# Mutating a nanobody against a DUF1871 domain-containing protein

The target was a DUF1871 domain-containing protein from Bacillaceae.

Target sequence: MNQSQNPLILSNYEIVKKVINDWDPMDLLALGGAEDEYSLEIKKIYKALRYCDELENLAVQIKKVMDASYSTDLAPIVCLQVADIIWEELR

Starting nanobody, numbered sequentially along the chain: QVQLVESGGGSVQAGGSLRLSCAASGSTGEFNIAAWFRQAPGKGREGVAVIYRSGLYRDAVKGRFTISQDNAKNTLYLQMNSLKPEDTAMYYCAANFAGVSSSGSPGGFGFAYWGQGTQVTVSS

Structure prediction before any mutation:
């Protein structure tokens, strides 16, 4: 928190939340859902960060969490792109 | 193996009503998440309503359209009341099913199964 002089700098939890909500893969937010519609998935992805030594590990976790919740089989390249956005902003 | 088939589209005057149905067949199990999308001529495809635990709706149709499902018949519905000319579009159902292997669409749409669409035309 106090390590930033830019008010737009987010905690790691808020980074995950922003990126997942901006992605909105199930159109939940576009259809008027509250910003916590993906909160269960966001919490799981955030907690998985400690086990992600590399970008690819985060992509696998994103895929795993979203597929379990929504019965998807998201393309690995899409999950890698989402992970890359998160990874670039992590502390 | 999984097929979604829409029905109930047609032509109606403004102020009228239509009920769209989307029957799921194959070894599907229950819906996990299901939605209606629409695409008007010259426009991109847009979400209309989604049901996941509860119903969510695009602002332009809120209060006029109702999404629902009948798990016993494995069927998704869209009740469309007070129809307006701007509701004219091809309507598609989309869904994912618990325990069914699927591929999501890139770029913000994670729905793996789609119907062929049913046309709704609303004249003034």
């Amino acid at each position: 928190m106090n390590q930033s002089q830019n008010p737009l700098i987010l905690s790691n939890y808020e980074i995950v939340k922003k990126v997942i909500n901006d992605w909105d893969p199930m159109d939940l937010l576009a259809l008027g859902g509250a910003e916590d519609e993906y909160s269960l998935e966001i919490k799981k992805i955030y907690k998985a960060l400690r086990y992600c030594d590399e970008l690819e590990n985060l992509a696998v976790q994103i895929k795993k969490v979203m597929d379990a919740s929504y019965s998807t089989d998201l393309a690995p390249i899409v999950c890698l792109q989402v992970a890359d956005i998160i990874w670039e902003e992590l502390r | 193996q999984v097929q979604l088939v829409e029905s109930g589209g047609g032509s109606v005057q403004a102020g009228g009503s239509l009920r769209l149905s989307c029957a799921a067949s194959g070894s599907t199990g229950e819906f996990n998440i299901a939605a209606w999308f629409r695409q008007a001529p010259g426009k991109g495809r847009e979400g209309v309503a989604v049901i996941y635990r509860s119903g969510l709706y695009r602002d332009a149709v809120k209060g006029r359209f109702t999404i629902s499902q009948d798990n016993a018949k494995n069927t998704l519905y869209l009740q469309m009341n007070s129809l307006k000319p701007e509701d004219t579009a091809m309507y598609y159902c989309a869904a994912n099913f618990a325990g069914v292997s699927s591929s999501g669409s890139p770029g913000g749409f994670g729905f793996a199964y789609w119907g062929q669409g049913t046309q709704v035309t609303v004249s003034s």

All structures and binding effects described here were computed, and none was measured experimentally.

## Round 1: tyrosine 52 to leucine, tyrosine 57 to lysine

Judged against the starting design, the first reference, these two CDR2 mutations diminished predicted binding. Binder Tyr52 had hydrogen-bonded to the target's Ser69 backbone and rested against its Tyr70, whereas leucine, lacking both ring and hydroxyl, only grazed target Leu28. Binder positions 56 and 57 also lost their hold around target Leu31. New contacts, including a salt bridge from binder Arg58 to target Glu37, apparently did not compensate, and the reference stayed.

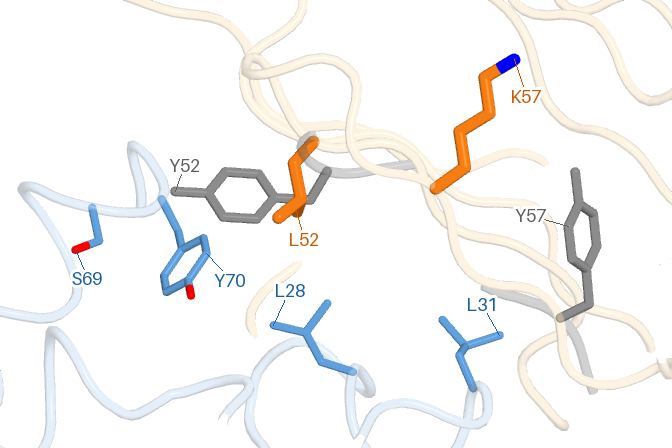
Tyrosine 52 to leucine and tyrosine 57 to lysine, with old side chains gray, new ones orange, and target Leu28, Leu31, Ser69 and Tyr70 blue. Dashes in these pictures mark polar contacts in a single prediction; a bond that most other predictions lack is treated as absent in the text.

## Round 2: isoleucine 33 to phenylalanine, glycine 99 to leucine

Predicted binding after these mutations was far weaker, and both were dropped. Ile33 in CDR1 had lain against target Met26, while Gly99 in CDR3 had brushed target Ser71. The variant could not be placed reliably on the target, so crowding by the larger side chains remained only a possible explanation.

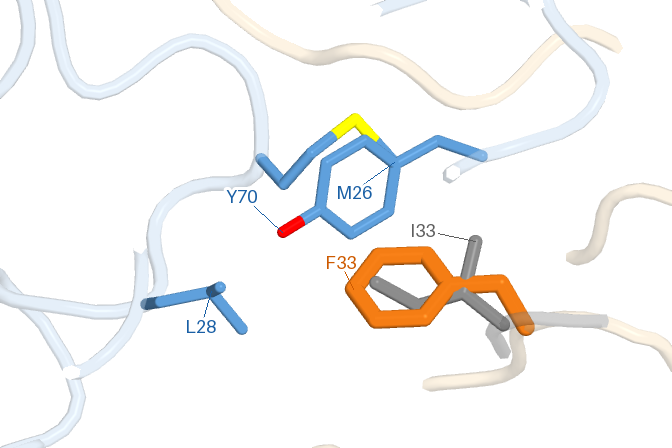
Isoleucine 33 to phenylalanine, with target Met26, Leu28 and Tyr70.

## Round 3: tyrosine 52 to histidine, asparagine 96 to arginine

Upon these mutations in CDR2 and CDR3, the complex was predicted to form less readily, and the reference stood. Binder Tyr52 and Asn96 had hydrogen-bonded to the backbones of target Ser69 and Tyr70, respectively. No dependable arrangement emerged for the variant, but a shorter histidine and a longer, charged arginine may have suited those bonding distances poorly.

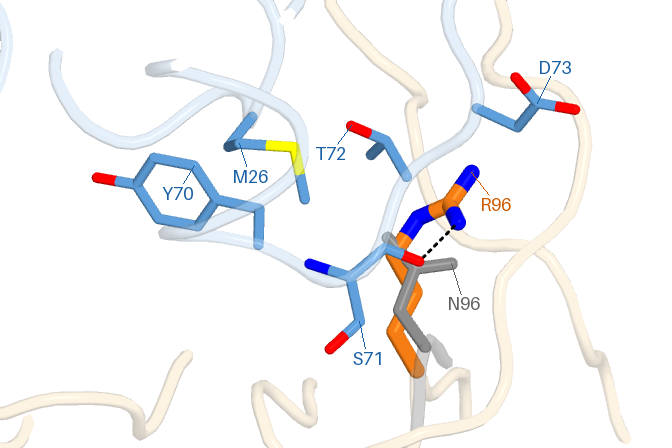
Asparagine 96 to arginine, with target Met26 and Tyr70 through Asp73.

## Round 4: asparagine 32 to arginine, serine 103 to glycine

With these mutations introduced, the computed verdict for binding was essentially no change. In CDR1, Arg32 preserved asparagine's contacts with target Ser69, Tyr70 and Ser71, and added a hydrogen bond to the target's Ala68 backbone. CDR3 position 103 skimmed target Asp73 both before and after. The extra bond brought no evident net benefit, and neither mutation was kept.

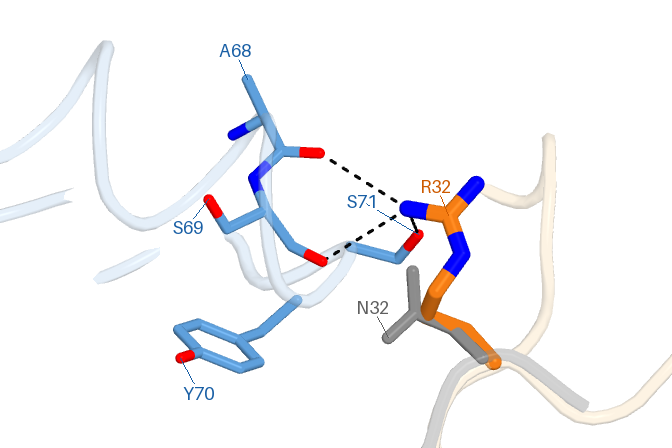
Asparagine 32 to arginine, with target Ala68 through Ser71.

## Round 5: leucine 56 to isoleucine, alanine 112 to asparagine

With this pair, modelled binding improved, and the variant became the reference. In CDR2, Ile56 retained leucine's hydrophobic contacts with target Leu28 and Leu31 while exchanging the target's Gly33 for Glu37. In CDR3, Asn112 hydrogen-bonded to the target's Ser71 backbone, which alanine's methyl group could not do.

Binder Ile33 also gained contact with target Tyr70, although binder Tyr57 and Phe97 lost backbone hydrogen bonds. Either mutation, or both, could have supplied the gain.

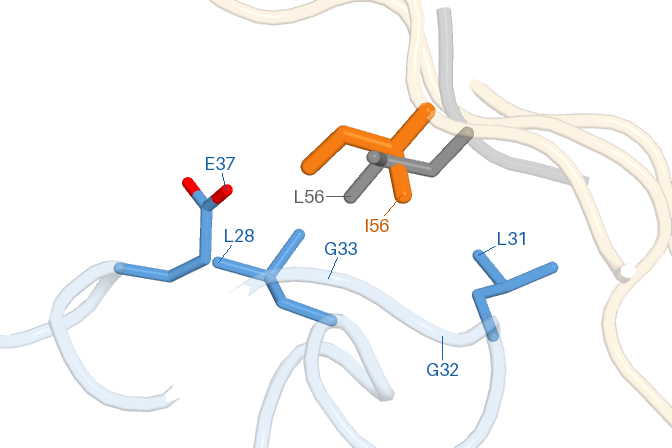
Leucine 56 to isoleucine, with target Leu28, Leu31, Gly32, Gly33 and Glu37.

## Round 6: tyrosine 57 to aspartate, asparagine 96 to serine

Judged against the new reference, these mutations greatly diminished predicted binding and were discarded. Binder Tyr57 had only grazed target Leu31, but binder Asn96 had bonded to the target's Tyr70 backbone and leaned on its Ser71. Serine may have been too short to do the same, although the variant gave no trustworthy structure and the aspartate could also have contributed.

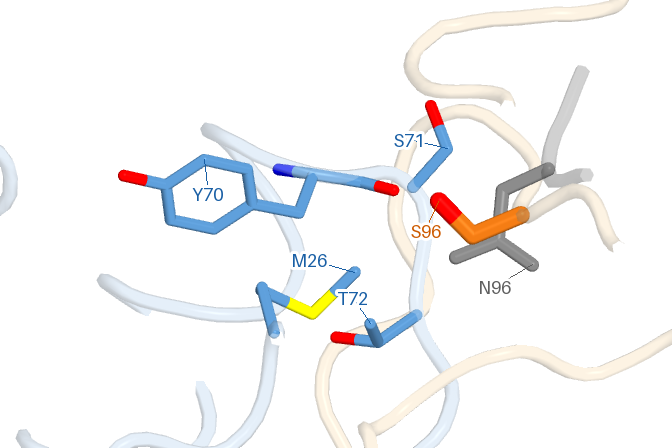
Asparagine 96 to serine, superimposed on the reference pose, with target Met26, Tyr70, Ser71 and Thr72.

## Round 7: aspartate 59 to threonine, glycine 110 to leucine

Computed binding after these mutations was much weaker, leaving the reference unchanged. Asp59 in CDR2 had scarcely met target Leu31, whereas Gly110 in CDR3 had shared a backbone-to-backbone hydrogen bond with target Pro25. So close an approach may have left little room for leucine, though the variant's placement was too uncertain to tell.

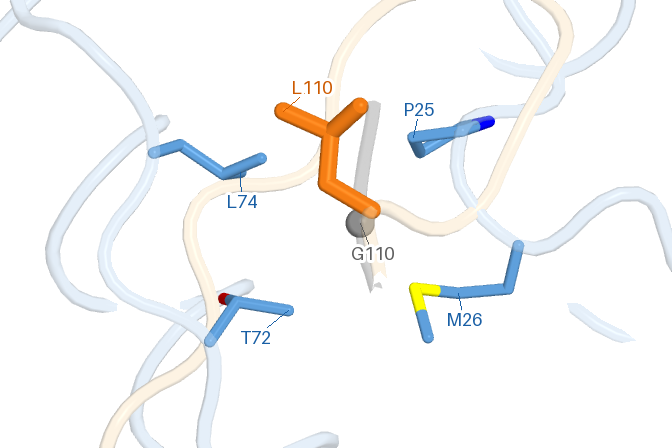
Glycine 110 to leucine, superimposed on the reference pose, with target Pro25, Met26, Thr72 and Leu74.

## Round 8: asparagine 32 to glycine, isoleucine 56 to leucine

Upon these mutations, the complex was expected to form less readily, and neither was retained. Without its amide side chain, binder position 32 lost its contacts with target Ser69, Tyr70 and Ser71, a plausible cost. Binder Leu56 resumed its original contacts, and neighboring Tyr57 recovered its backbone bond with target Leu31, but the reversion's own effect could not be separated.

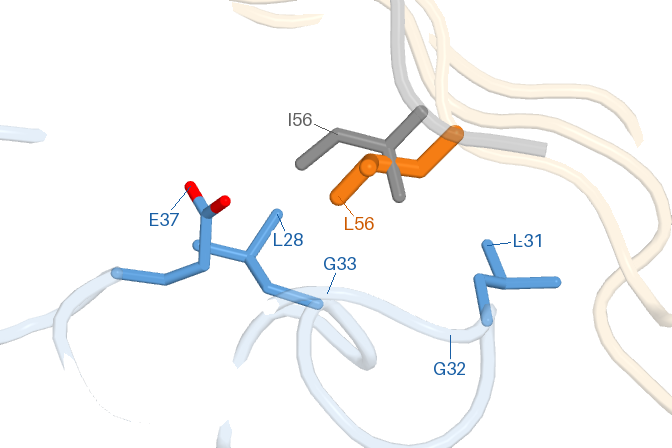
Isoleucine 56 to leucine, with target Leu28, Leu31, Gly32, Gly33 and Glu37.

## Round 9: serine 102 to asparagine, glycine 110 to proline

Once these CDR3 mutations were introduced, the predicted verdict for binding was impairment, so the reference remained. Binder Asn102 gained a hydrogen bond to the target's Ser71 backbone, where serine had merely brushed target Asp73. Binder Pro110 lay against target Pro25 and Met26 but lost glycine's backbone bond. Proline's rigid ring and missing amide hydrogen could explain that loss.

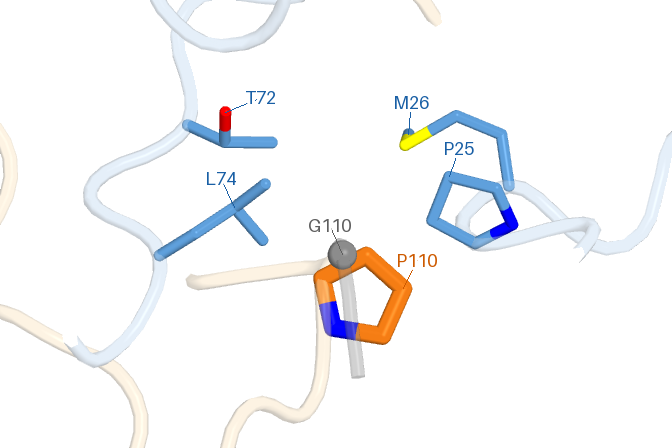
Glycine 110 to proline, with target Pro25, Met26, Thr72 and Leu74.

## Round 10: serine 103 to glycine, phenylalanine 111 to tyrosine

For these CDR3 mutations, predicted binding improved, and both entered the reference. Binder Tyr111 kept an aromatic ring against target Met26 and, now carrying a hydroxyl, hydrogen-bonded to that residue's backbone. Binder Gly103 made only a glancing contact with target Asp73.

Nearby, binder Gly108 gained a backbone hydrogen bond to target Trp23, and binder Phe109 settled against target Asp27. Tyrosine offered the more direct explanation, but glycine's flexibility may have helped the loop adjust.

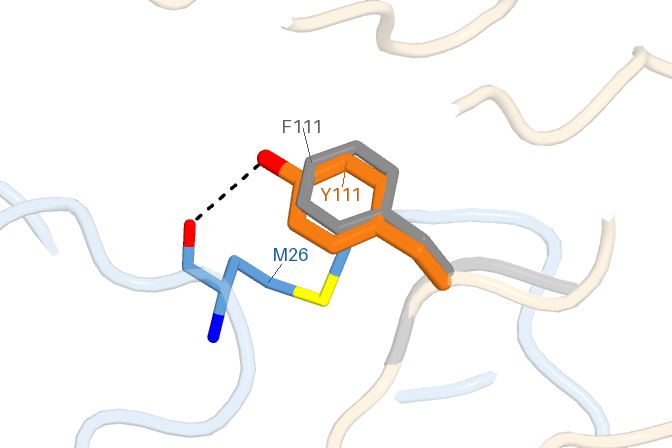
Phenylalanine 111 to tyrosine, with target Met26.

## Round 11: glycine 108 to arginine, glycine 110 to arginine

Against the updated reference, these mutations sharply diminished modelled binding and were rejected. The glycines' backbone bonds to target Trp23 and Pro25 disappeared, as did the contact between binder framework residue Phe37 and target Asp27. Binder Arg108 hardly reached target Pro25, while Arg110 lay against the target's Pro25, Met26 and Leu74. Bulky, charged side chains probably suited this nonpolar patch poorly.

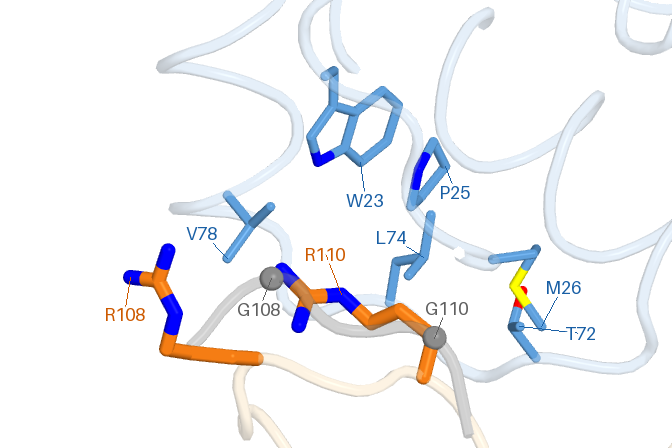
Glycine 108 to arginine and glycine 110 to arginine, with target Trp23, Pro25, Met26, Thr72, Leu74 and Val78.

## Round 12: isoleucine 56 to leucine, phenylalanine 97 to tryptophan

Binding after these mutations was predicted to be weaker, and both were set aside. In CDR3, Phe97 had by then regained its backbone bond to target Ser71; Trp97 lost it, while binder Ala98 acquired one. Binder Leu56 traded target Glu37 for Leu28 and Gly33, and binder Tyr57 again bonded to target Leu31. These exchanges did not clearly explain the decline.

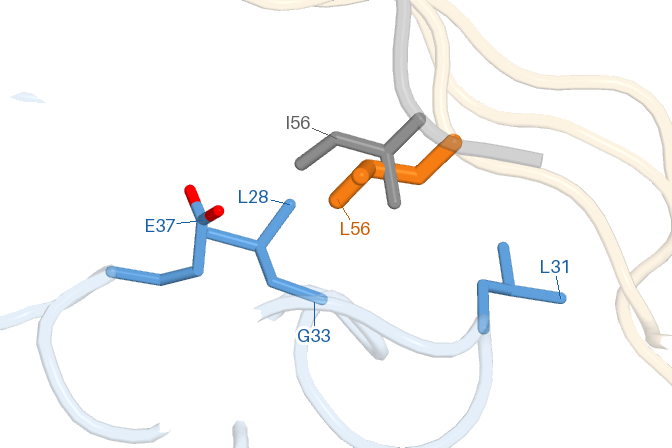
Isoleucine 56 to leucine, with target Leu28, Leu31, Gly33 and Glu37.

## Round 13: glycine 29 to phenylalanine, asparagine 96 to threonine

Upon these mutations, the modelled complex formed less readily, and the reference held. CDR1 position 29 had no lasting target contact in either form. Binder Thr96 kept the bond to the target's Tyr70 backbone and added contact with its Thr72, but binder Gly108 and Asn112 lost their hydrogen bonds. The branched threonine may have shifted the rest of CDR3.

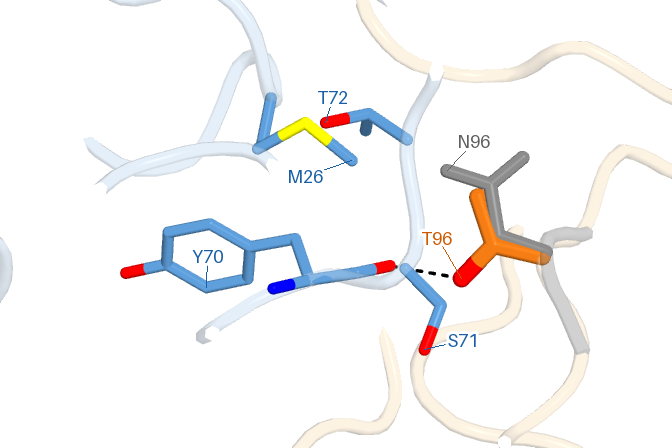
Asparagine 96 to threonine, with target Met26, Tyr70, Ser71 and Thr72.

## Round 14: glycine 103 to alanine, tyrosine 111 to lysine

With these mutations in place, the computed verdict for binding was severe impairment, and neither was kept. Binder Gly103 had only skimmed target Asp73, whereas Tyr111 had held target Met26 through packing and a hydrogen bond. Charged lysine was probably a poor partner for methionine, though no reliable complex was available to show it.

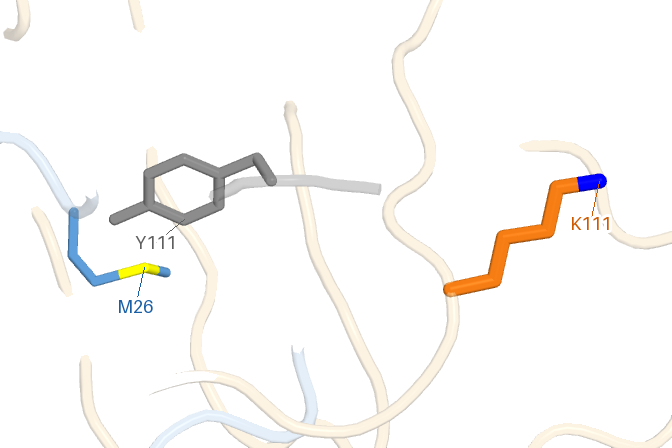
Tyrosine 111 to lysine, superimposed on the reference pose, with target Met26.

## Round 15: isoleucine 56 to asparagine, tyrosine 111 to leucine

In the case of this pair, predicted binding suffered greatly, and the reference was retained. Binder Ile56 had rested against target Leu31 and Glu37, and binder Tyr111 against target Met26. The variant's position was unresolved, but asparagine plausibly sacrificed hydrophobic contact, and leucine offered neither tyrosine's ring nor its hydroxyl.

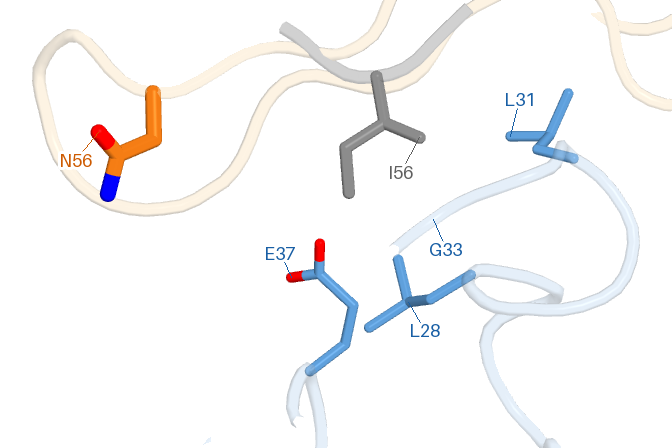
Isoleucine 56 to asparagine, superimposed on the reference pose, with target Leu28, Leu31, Gly33 and Glu37.

## Round 16: alanine 98 to asparagine, tyrosine 111 to methionine

Judged against the reference, these CDR3 mutations diminished predicted binding and were not adopted. Binder position 98 still only brushed target Ser71, but Met111 lost tyrosine's hold on target Met26. Binder Phe37 and Gly108 also lost their contacts, suggesting that tyrosine had helped seat the surrounding region. A new salt bridge between binder Arg53 and target Glu41 was apparently insufficient.

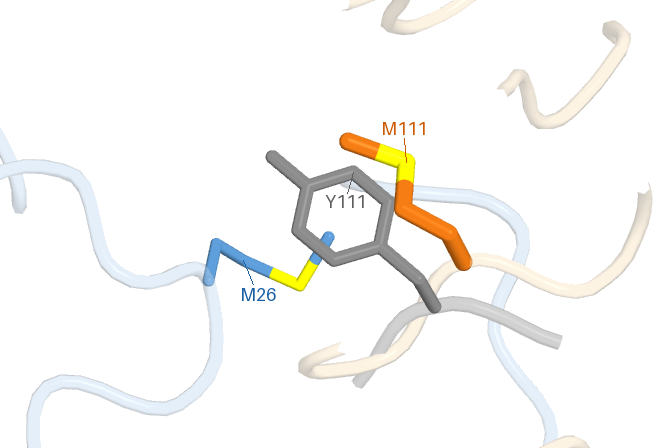
Tyrosine 111 to methionine, with target Met26.

## The final design and what the target favored

The best design came from round 10 and combined leucine 56 to isoleucine, serine 103 to glycine, phenylalanine 111 to tyrosine and alanine 112 to asparagine. Its predicted binding was far better than the starting nanobody's, and its interface was modelled with moderate confidence.

Final sequence: QVQLVESGGGSVQAGGSLRLSCAASGSTGEFNIAAWFRQAPGKGREGVAVIYRSGIYRDAVKGRFTISQDNAKNTLYLQMNSLKPEDTAMYYCAANFAGVSSGGSPGGFGYNYWGQGTQVTVSS

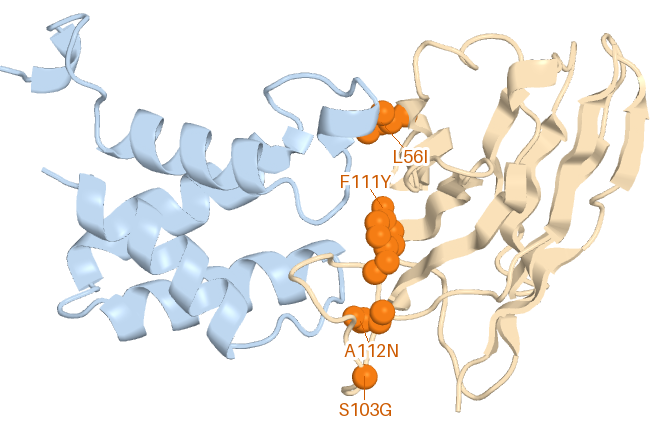
The whole final complex, with the target pale blue, the binder pale orange and side chains differing from the start as orange spheres.

Because mutations came in pairs, preferences at single positions remained inferences. Along the target's Ser69 to Ser71, the predictions favored binder side chains able to hydrogen-bond to backbone: Tyr52, Asn96, Asn112, and asparagine or arginine at position 32. Against target Met26, Leu28 and Leu31, they favored the binder's hydrophobic Ile33, Val50 (never varied) and Ile56, together with Tyr111, which supplied both a ring and a hydrogen bond. Beside target Trp23 and Pro25, they favored glycine at binder positions 108 and 110, which probably let the backbone approach closely.

The predictions argued against adding bulk at those glycines or at Ile33, making position 56 polar, removing the side chain at position 32, replacing Tyr52 or Asn96, and losing the aromatic ring at position 111. New salt bridges elsewhere did not rescue the variants that gave up central contacts.